Scientist: The target is a TerB family tellurite resistance protein from Pseudomonadota.

Target sequence: MSLDERRKALEDEFFRTKDNENIEKLRAEASAREKLGSLRKVSGISDEKLLGKMIDLGISEETLCAIRLVPMVAVAWADDELHAKEREAILKGAKAYGVEEDSVAYELLNGWLDFKPPASLLDAWSEYIATLKEHLSDEQNEVIKTQIVGRARDIAQSAGGFLGLATISEPEKKIIEQLESVLYTPDNLSPL

Starting minibinder: MARFRLTQEEIDEIEREVDEAQREFEARAARSGGSGSRRRRRRFRRFQRPYFAFIYFLRRELR

Computed backbone of the complex, before any changes:
Amino acid sequence: MSLDERRKALEDEFFRTKDNENIEKLRAEASAREKLGSLRKVSGISDEKLLGKMIDLGISEETLCAIRLVPMVAVAWADDELHAKEREAILKGAKAYGVEEDSVAYELLNGWLDFKPPASLLDAWSEYIATLKEHLSDEQNEVIKTQIVGRARDIAQSAGGFLGLATISEPEKKIIEQLESVLYTPDNLSPL
Amino acid sequence: MARFRLTQEEIDEIEREVDEAQREFEARAARSGGSGSRRRRRRFRRFQRPYFAFIYFLRRELR
């Protein structure tokens, strides 16, 4: 093999390697854009900086969908019963959150509608949200409070306010207060 | 879609948790009159794996 033939072979291999690097770069950019779009759709959050930070923290579309379902499920089971109106409201809320029937979040929801979740669910959720709060600014935490937790009151009002009798039961009030306490600033919390 | 990205050690721990949760469920049903159907017991077990996967993911991911 001549020096020219060897040089050409090395040049061909170099460009082939560069093409592969460019392809992987484009795939990574497409993947990042897809993740951001998916999170925007299911979260109701339009702030790309917040969405980007959530992605950097490892929050996926499926995780966020499931996290958003926990408050509704916890409130619905507050009195150890799941009433038909609460079931209907949760399913309607899940579809409004963009939960697809083939998703992990939907699979979890179906289980939670059939079997009251153990205390470890709300405990893990509370720990997760409290830790997430530490990574975010006060302004960003207000967005999370609104989009992740604020829907729990709608579920409680549906369950407690049907027919105009009671609006929110005492067990439901305790669960809602527990959920909201995770997101309040330190000056809003009782001294412990 | 991305799964919860669990390690093999976490998967093994989850299977132990599933077995324990199943035993507790069945014991509770037996105390309440033992009327739980085999279909309901299978549904409960099938649900426990995705449930524990979600719990382990939540506790790992923001550390």

Colleague: All structures and binding outcomes here are predicted by computation, and none is measured.

Scientist: The first step is R40L/Q48Y/Y51S. On the target, Arg40 touches Phe115 and hydrogen-bonds to the Asp114 backbone, while Tyr51 contacts Trp112, Pro118, Ser120 and Leu121. Gln48 has no steady partner. What happens?

Colleague: Predicted binding is improved, so this becomes the template, the design that further edits build on. Leu40 keeps only the target's Phe115. Tyr48 lies against Phe115, Lys116 and Pro118 and hydrogen-bonds to the Lys116 backbone, while Ser51 hydrogen-bonds to Trp112. The smaller serine may let the binder's second helix settle closer, though the edits share the credit.

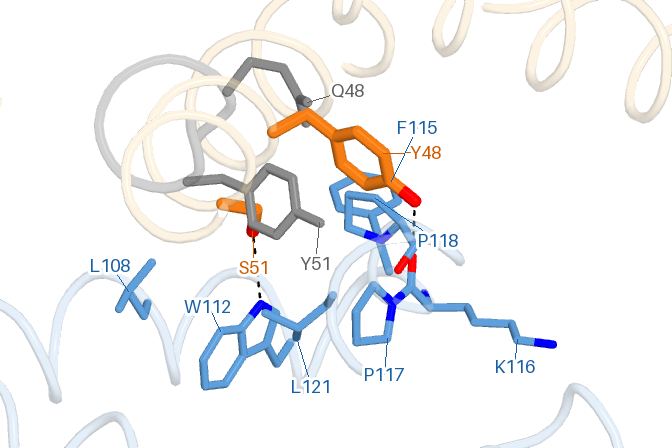
Y51S and Q48Y near target Trp112, Lys116 and Pro118, with old side chains gray, new ones orange and target residues blue. These views use one predicted model apiece and draw its polar contacts as dashes; only those that persist from model to model count as bonds in the text.

Scientist: What about R3L/L40P/E61P? Loop residue Arg3 touches the target's Val104, and in the second helix Leu40 meets Phe115 and Glu61 meets Tyr128.

Colleague: Predicted affinity falls sharply, and the model cannot place the binder reliably. Proline lacks the backbone hydrogen that helices depend on, so the new prolines probably disrupt the binding helix.

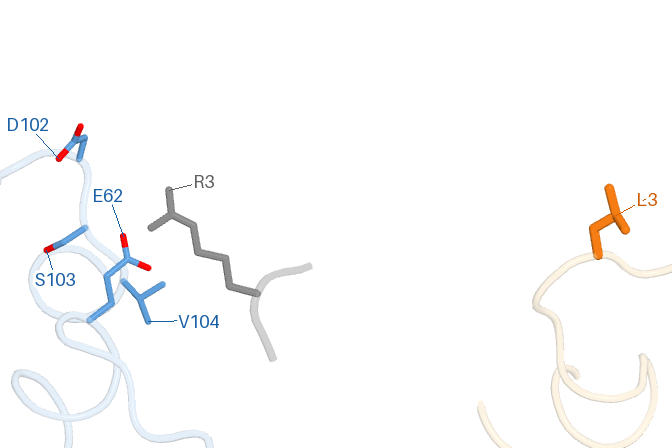
R3L overlaid on the template's pose, near target Glu62 and Val104.

Scientist: And F4Y/G36P/P50A? Phe4 rests on the target's Val104 and Pro50 on Glu107, while Gly36 sits in a loop with no steady contact.

Colleague: Predicted binding is essentially unchanged, and the template stays. Tyr4 only grazes the target's Val104 and Leu108, Ala50 brushes Leu108, and Pro36 finds no partner. These positions seem fairly forgiving.

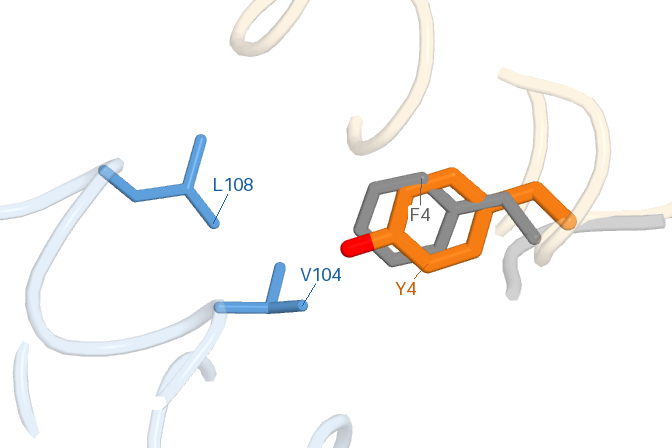
F4Y beside target Val104 and Leu108.

Scientist: Take F25W/F54Q/R59K. Phe25, in the first helix, touches the target's Phe115. Phe54 nestles among Ala66, Ile67, Leu108, Trp112 and Leu121, and Arg59 touches Ala124 and forms a salt bridge with Glu127.

Colleague: That design is far less likely to bind, by the model, and has no dependable pose. I suspect F54Q most, since a polar amide is a poor substitute for a ring in such a hydrophobic pocket.

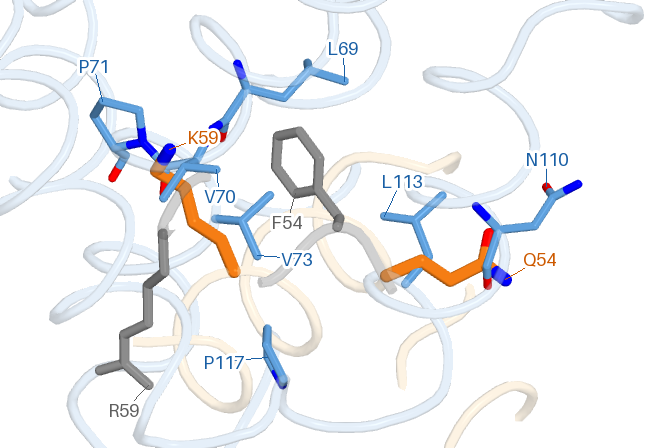
F54Q and R59K overlaid on the template's pose, with target Leu69, Val70 and Leu113.

Scientist: How does Y48F/F52Y/I55V fare? Tyr48 has its hydrogen bond to the target's Lys116, and all three residues touch Pro118. Ile55 also reaches Ser120, Leu121 and Ala124.

Colleague: Modest as those edits look, predicted binding is greatly reduced, with no trustworthy complex. Removing the hydroxyl at 48 and adding one at 52 may upset the fit around the target's Pro118, but the cause is unresolved.

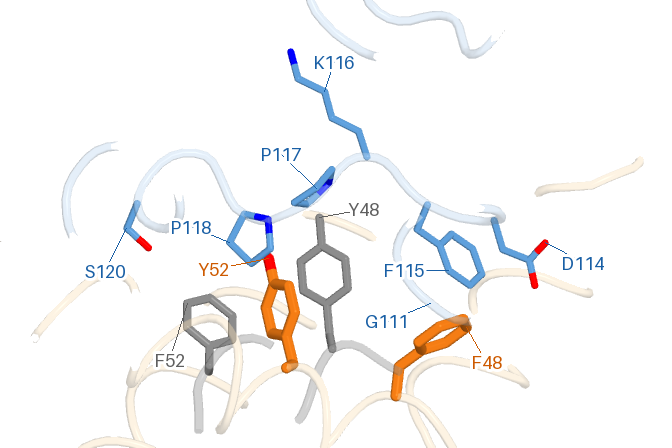
Y48F and F52Y overlaid on the template's pose, around target Lys116 and Pro118.

Scientist: Next is L40S/F44M/F54W. Leu40 and Phe44 both lean on the target's Phe115, and Phe54 occupies its hydrophobic pocket.

Colleague: Predicted affinity falls steeply, and the binder's position is uncertain. Tryptophan may be too bulky for the pocket, while the other edits could leave the target's Phe115 less well covered.

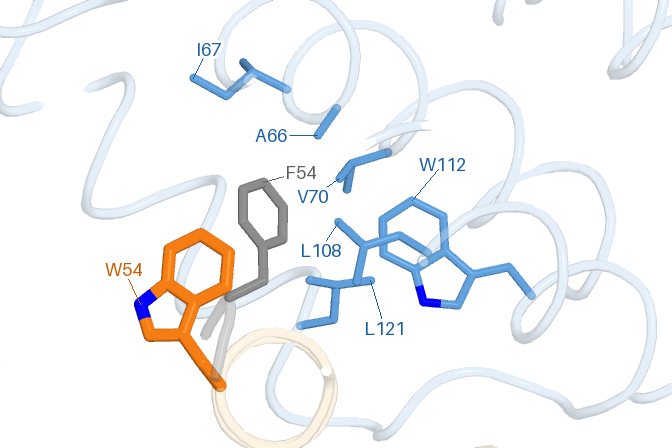
F54W overlaid on the template's pose, among target Ala66, Ile67, Leu108, Trp112 and Leu121.

Scientist: What of F44Y/S51K/F57W? Phe44 touches the target's Phe115, Ser51 contacts Trp112 and Pro118, and Phe57 rests on Thr63.

Colleague: By the model, it is much less likely to bind, and no convincing arrangement emerges. Lysine at 51 plausibly pushes a charge into a largely nonpolar spot, though either aromatic edit could contribute.

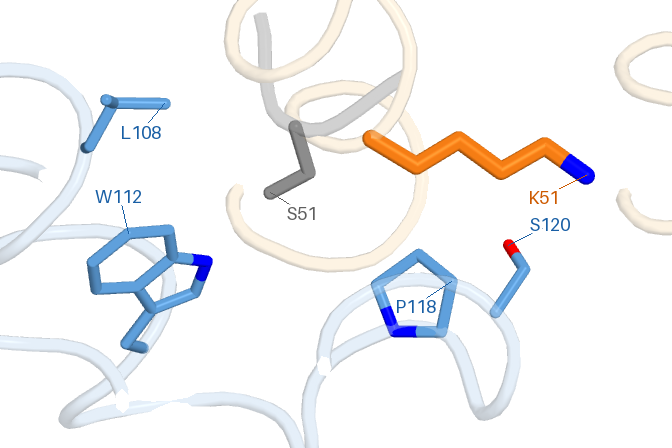
S51K overlaid on the template's pose, near target Trp112 and Pro118.

Scientist: Consider F47Y/P50A/E61Q. Phe47 lies across the target's Asn110, Gly111 and Phe115, Pro50 touches Glu107, and Glu61 touches Tyr128.

Colleague: Predicted affinity rises, and these edits join the template. Tyr47 and Ala50 keep the same partners. Gln61 adds the target's Leu57, and the binder's Phe57 gains target Gly58, although Tyr48 lets go of Phe115 and Leu58 of Trp125. Alanine favors a helix, and glutamine removes a negative charge facing an acidic target. P50A brought no net gain in its earlier combination, so the other edits may matter more.

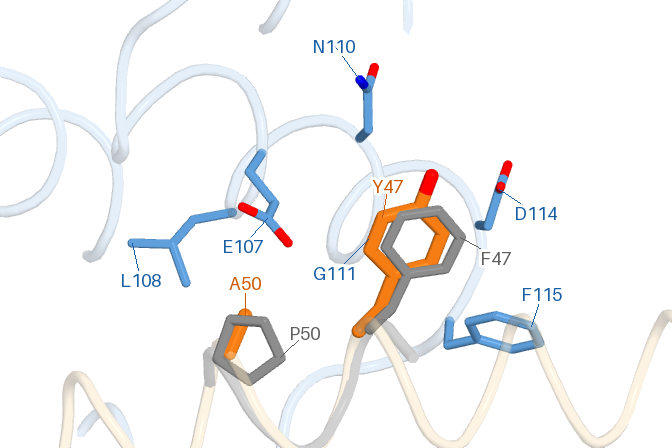
F47Y and P50A beside target Glu107, Asn110, Gly111 and Phe115.

Scientist: From that template, what does E26V/F52L/I55V do? Glu26 has no steady partner, Phe52 touches the target's Pro118, and Ile55 touches Pro118, Ser120 and Leu121.

Colleague: Predicted binding holds about level, so the edits are not kept. Val26 stays out of contact, Leu52 retains the target's Pro118, and Val55 trades Pro118 for Ala124. Smaller hydrophobic residues apparently suffice here. Tyr48 also loses its hydrogen bond, so that bond alone may not explain the earlier result with Y48F.

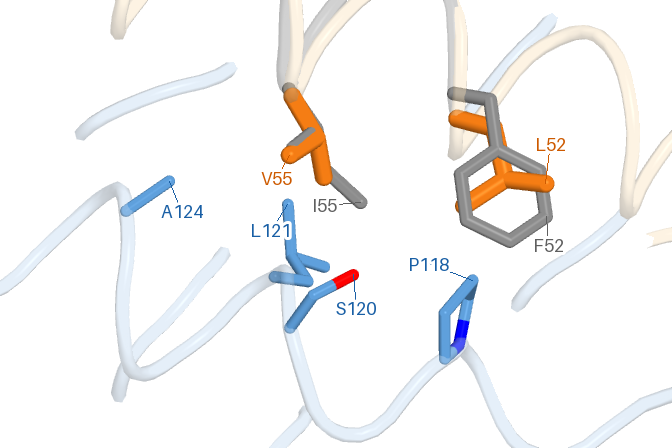
I55V and F52L near target Pro118, Ser120, Leu121 and Ala124.

Scientist: And R3D/E20A/F57H? Arg3 now forms a salt bridge with the target's Glu62 and touches Val104. Glu20 has no steady contact, and Phe57 lies on Gly58 and Thr63.

Colleague: There is little change in predicted affinity, and the template stands. Asp3 and Ala20 make no lasting contact, but His57 hydrogen-bonds to the target's Thr63, and Gln61 to the backbone of target Gly58. Either the salt bridge matters little or these bonds offset its loss.

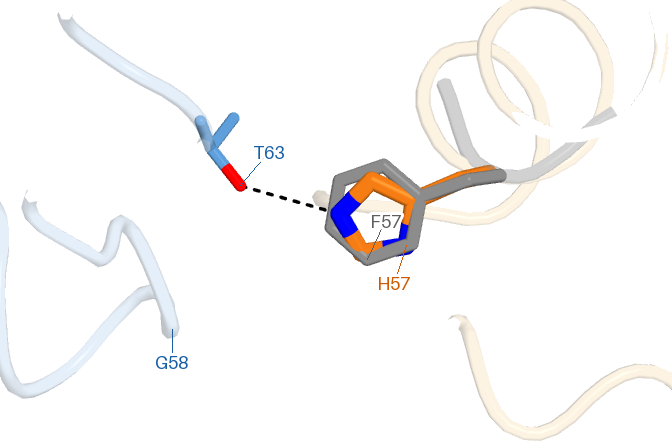
F57H beside target Gly58 and Thr63.

Scientist: What comes of Y47F/Y48G/S51H? Tyr47 covers the target's Asn110, Gly111 and Phe115. Tyr48 hydrogen-bonds to Lys116 and touches Pro117 and Pro118, and Ser51 hydrogen-bonds to Trp112.

Colleague: Predicted binding is heavily reduced. Phe47 swaps the target's Asn110 for Trp112, and His51 still bonds to Trp112 while reaching Leu121, but Gly48 holds nothing. Glycine is the likeliest cause, since it strips the ring from the target's prolines and tends to loosen a helix.

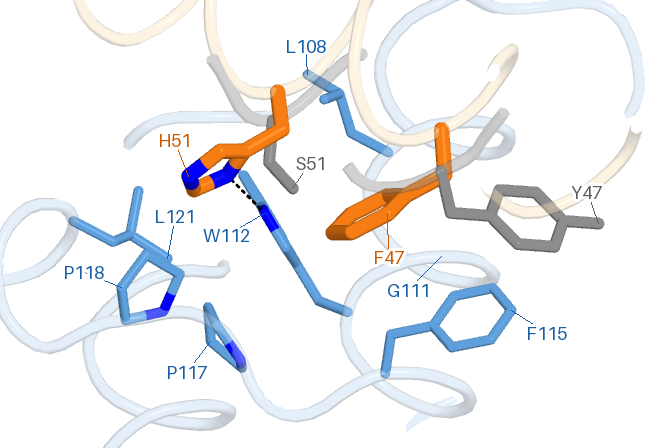
Y47F and S51H near target Gly111, Trp112, Phe115 and Leu121.

Scientist: Then there is F44Q/Y47H/L58V. Phe44 and Tyr47 flank the target's Phe115, and Leu58 sits against Ala124 and Tyr128.

Colleague: This one is less likely to bind, by the model. Gln44 still touches the target's Phe115, His47 loses Asn110, and Val58 exchanges Ala124 for Ile67. Smaller or more polar side chains probably cover these surfaces less well.

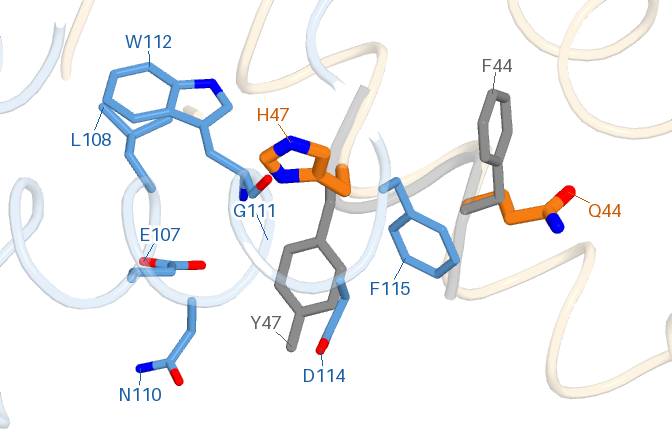
Y47H and F44Q near target Asn110, Gly111 and Phe115.

Scientist: How about Y48F/F54N/L58I? Tyr48 holds the target's Lys116 to Pro118 loop, Phe54 fills the pocket by Trp112, and Leu58 meets Ala124 and Tyr128.

Colleague: Predicted affinity falls a long way, leaving no reliable pose. Asparagine, like glutamine, seems ill suited to that pocket. Y48F again appears in a steep loss, though never by itself.

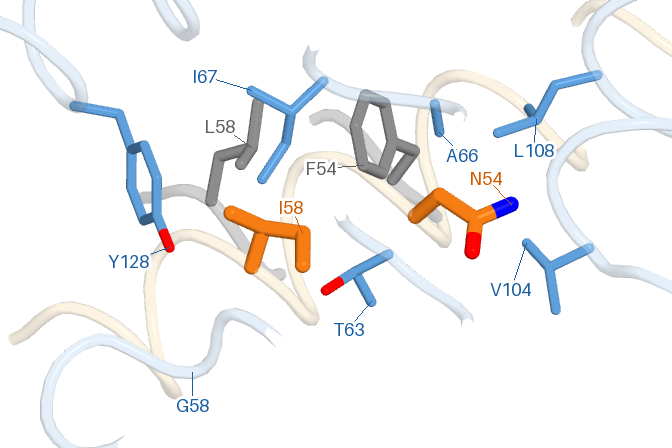
F54N and L58I overlaid on the template's pose, near target Ala66, Ile67, Leu108 and Tyr128.

Scientist: What happens with F44M/R59Q/L62R? Phe44 touches the target's Phe115, Arg59 pairs with Glu127, and Leu62 lies along Glu127, Tyr128 and Thr131.

Colleague: Predicted binding is reduced. Met44 keeps the target's Phe115, and Gln59 merely skims Ala124. Arg62 takes over the salt bridge to Glu127 but gives up Tyr128 and Thr131. Relocating the charge seemingly fails to repay the lost packing.

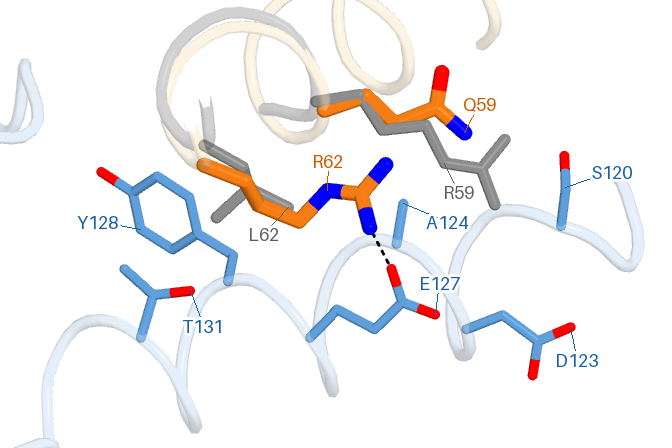
L62R and R59Q near target Ala124, Glu127, Tyr128 and Thr131.

Scientist: And F52I/F57I/L58V? Phe52 touches the target's Pro118, Phe57 covers Gly58 and Thr63, and Leu58 meets Ala124 and Tyr128.

Colleague: The model makes it less likely to bind, and the binder shifts. Ile52 retains the target's Pro118, Ile57 has no steady partner, and Val58 again moves from Ala124 to Ile67. Side chains that branch next to the backbone may fit this stretch of helix poorly.

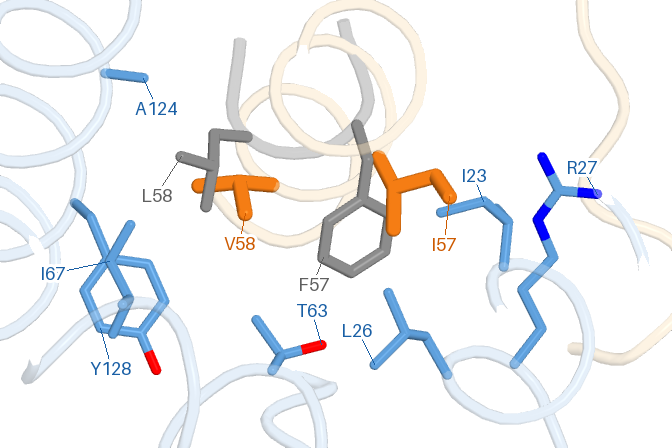
L58V and F57I near target Thr63, Ile67 and Tyr128, with the old binder overlaid on the new pose.

Scientist: What about F4M/L40F/F54I? Phe4 touches the target's Val104, Leu40 touches Phe115, and Phe54 spans the pocket from Ala66 to Leu121.

Colleague: Predicted affinity falls, and the pose moves. Met4 just brushes the target's Ser60, Phe40 keeps Phe115, and Ile54 reaches only Trp112. That suggests the pocket needs the shape of phenylalanine as well as its hydrophobicity.

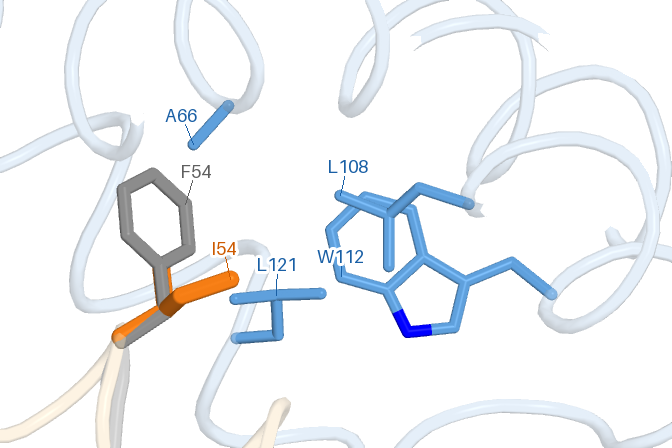
F54I among target Ala66, Leu108, Trp112 and Leu121, with the old binder overlaid on the new pose.

Scientist: How does R3E/Y47M/L58K turn out? Arg3 contacts the target's Glu62 and Val104, Tyr47 covers Asn110, Gly111 and Phe115, and Leu58 meets Ala124 and Tyr128.

Colleague: Predicted binding is greatly reduced, and the binder sits in a different orientation. Met47 touches the target's Gly111 and Trp112, while Glu3 and Lys58 lack steady partners. An acidic residue at 3 was tolerated before, so the charge at 58 or the lost ring at 47 is more probably responsible.

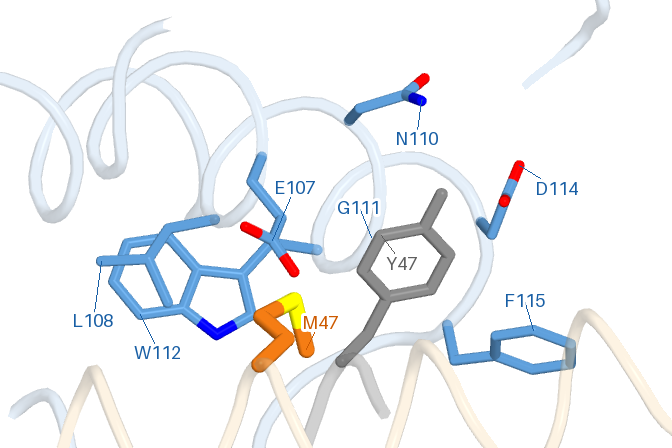
Y47M near target Gly111, Trp112 and Phe115.

Scientist: Which design is best overall?

Colleague: The template carrying R40L/Q48Y/Y51S and F47Y/P50A/E61Q. It is more likely to bind than the starting design, by the model, and its interface is confidently predicted.

Its sequence: MARFRLTQEEIDEIEREVDEAQREFEARAARSGGSGSRRLRRRFRRYYRASFAFIYFLRRQLR

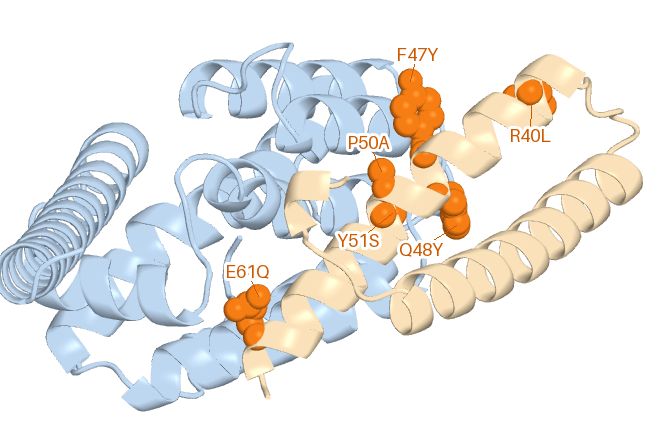
The whole final complex, with the target pale blue, the binder pale orange and side chains that differ from the start as orange spheres.

Scientist: So what does this target want from a binder?

Colleague: Every step combines edits, so single positions remain inferences. The predictions favor a helix with Phe54 in the target's pocket of Ala66, Ile67, Leu108, Trp112 and Leu121, and Leu58 and Leu62 against the target's Tyr128. They favor Tyr48 along the target's Lys116 to Pro118 loop, small Ser51 bonding to Trp112, and Leu40, Phe44 and Tyr47 around Phe115. At the edges, the binder's Arg43, Arg46 and Arg59 pair with the target's Asp114, Glu107 and Glu127, and neutral Gln61 sits by Tyr128.

There is some freedom in the binder's N-terminal loop, for smaller hydrophobic residues at 52 and 55, and for histidine at 57. The predictions argue against adding prolines or glycine to the binding helix, putting lysine at 51 or 58, or replacing Phe44, Tyr48, Phe54 or Leu58, even with close relatives.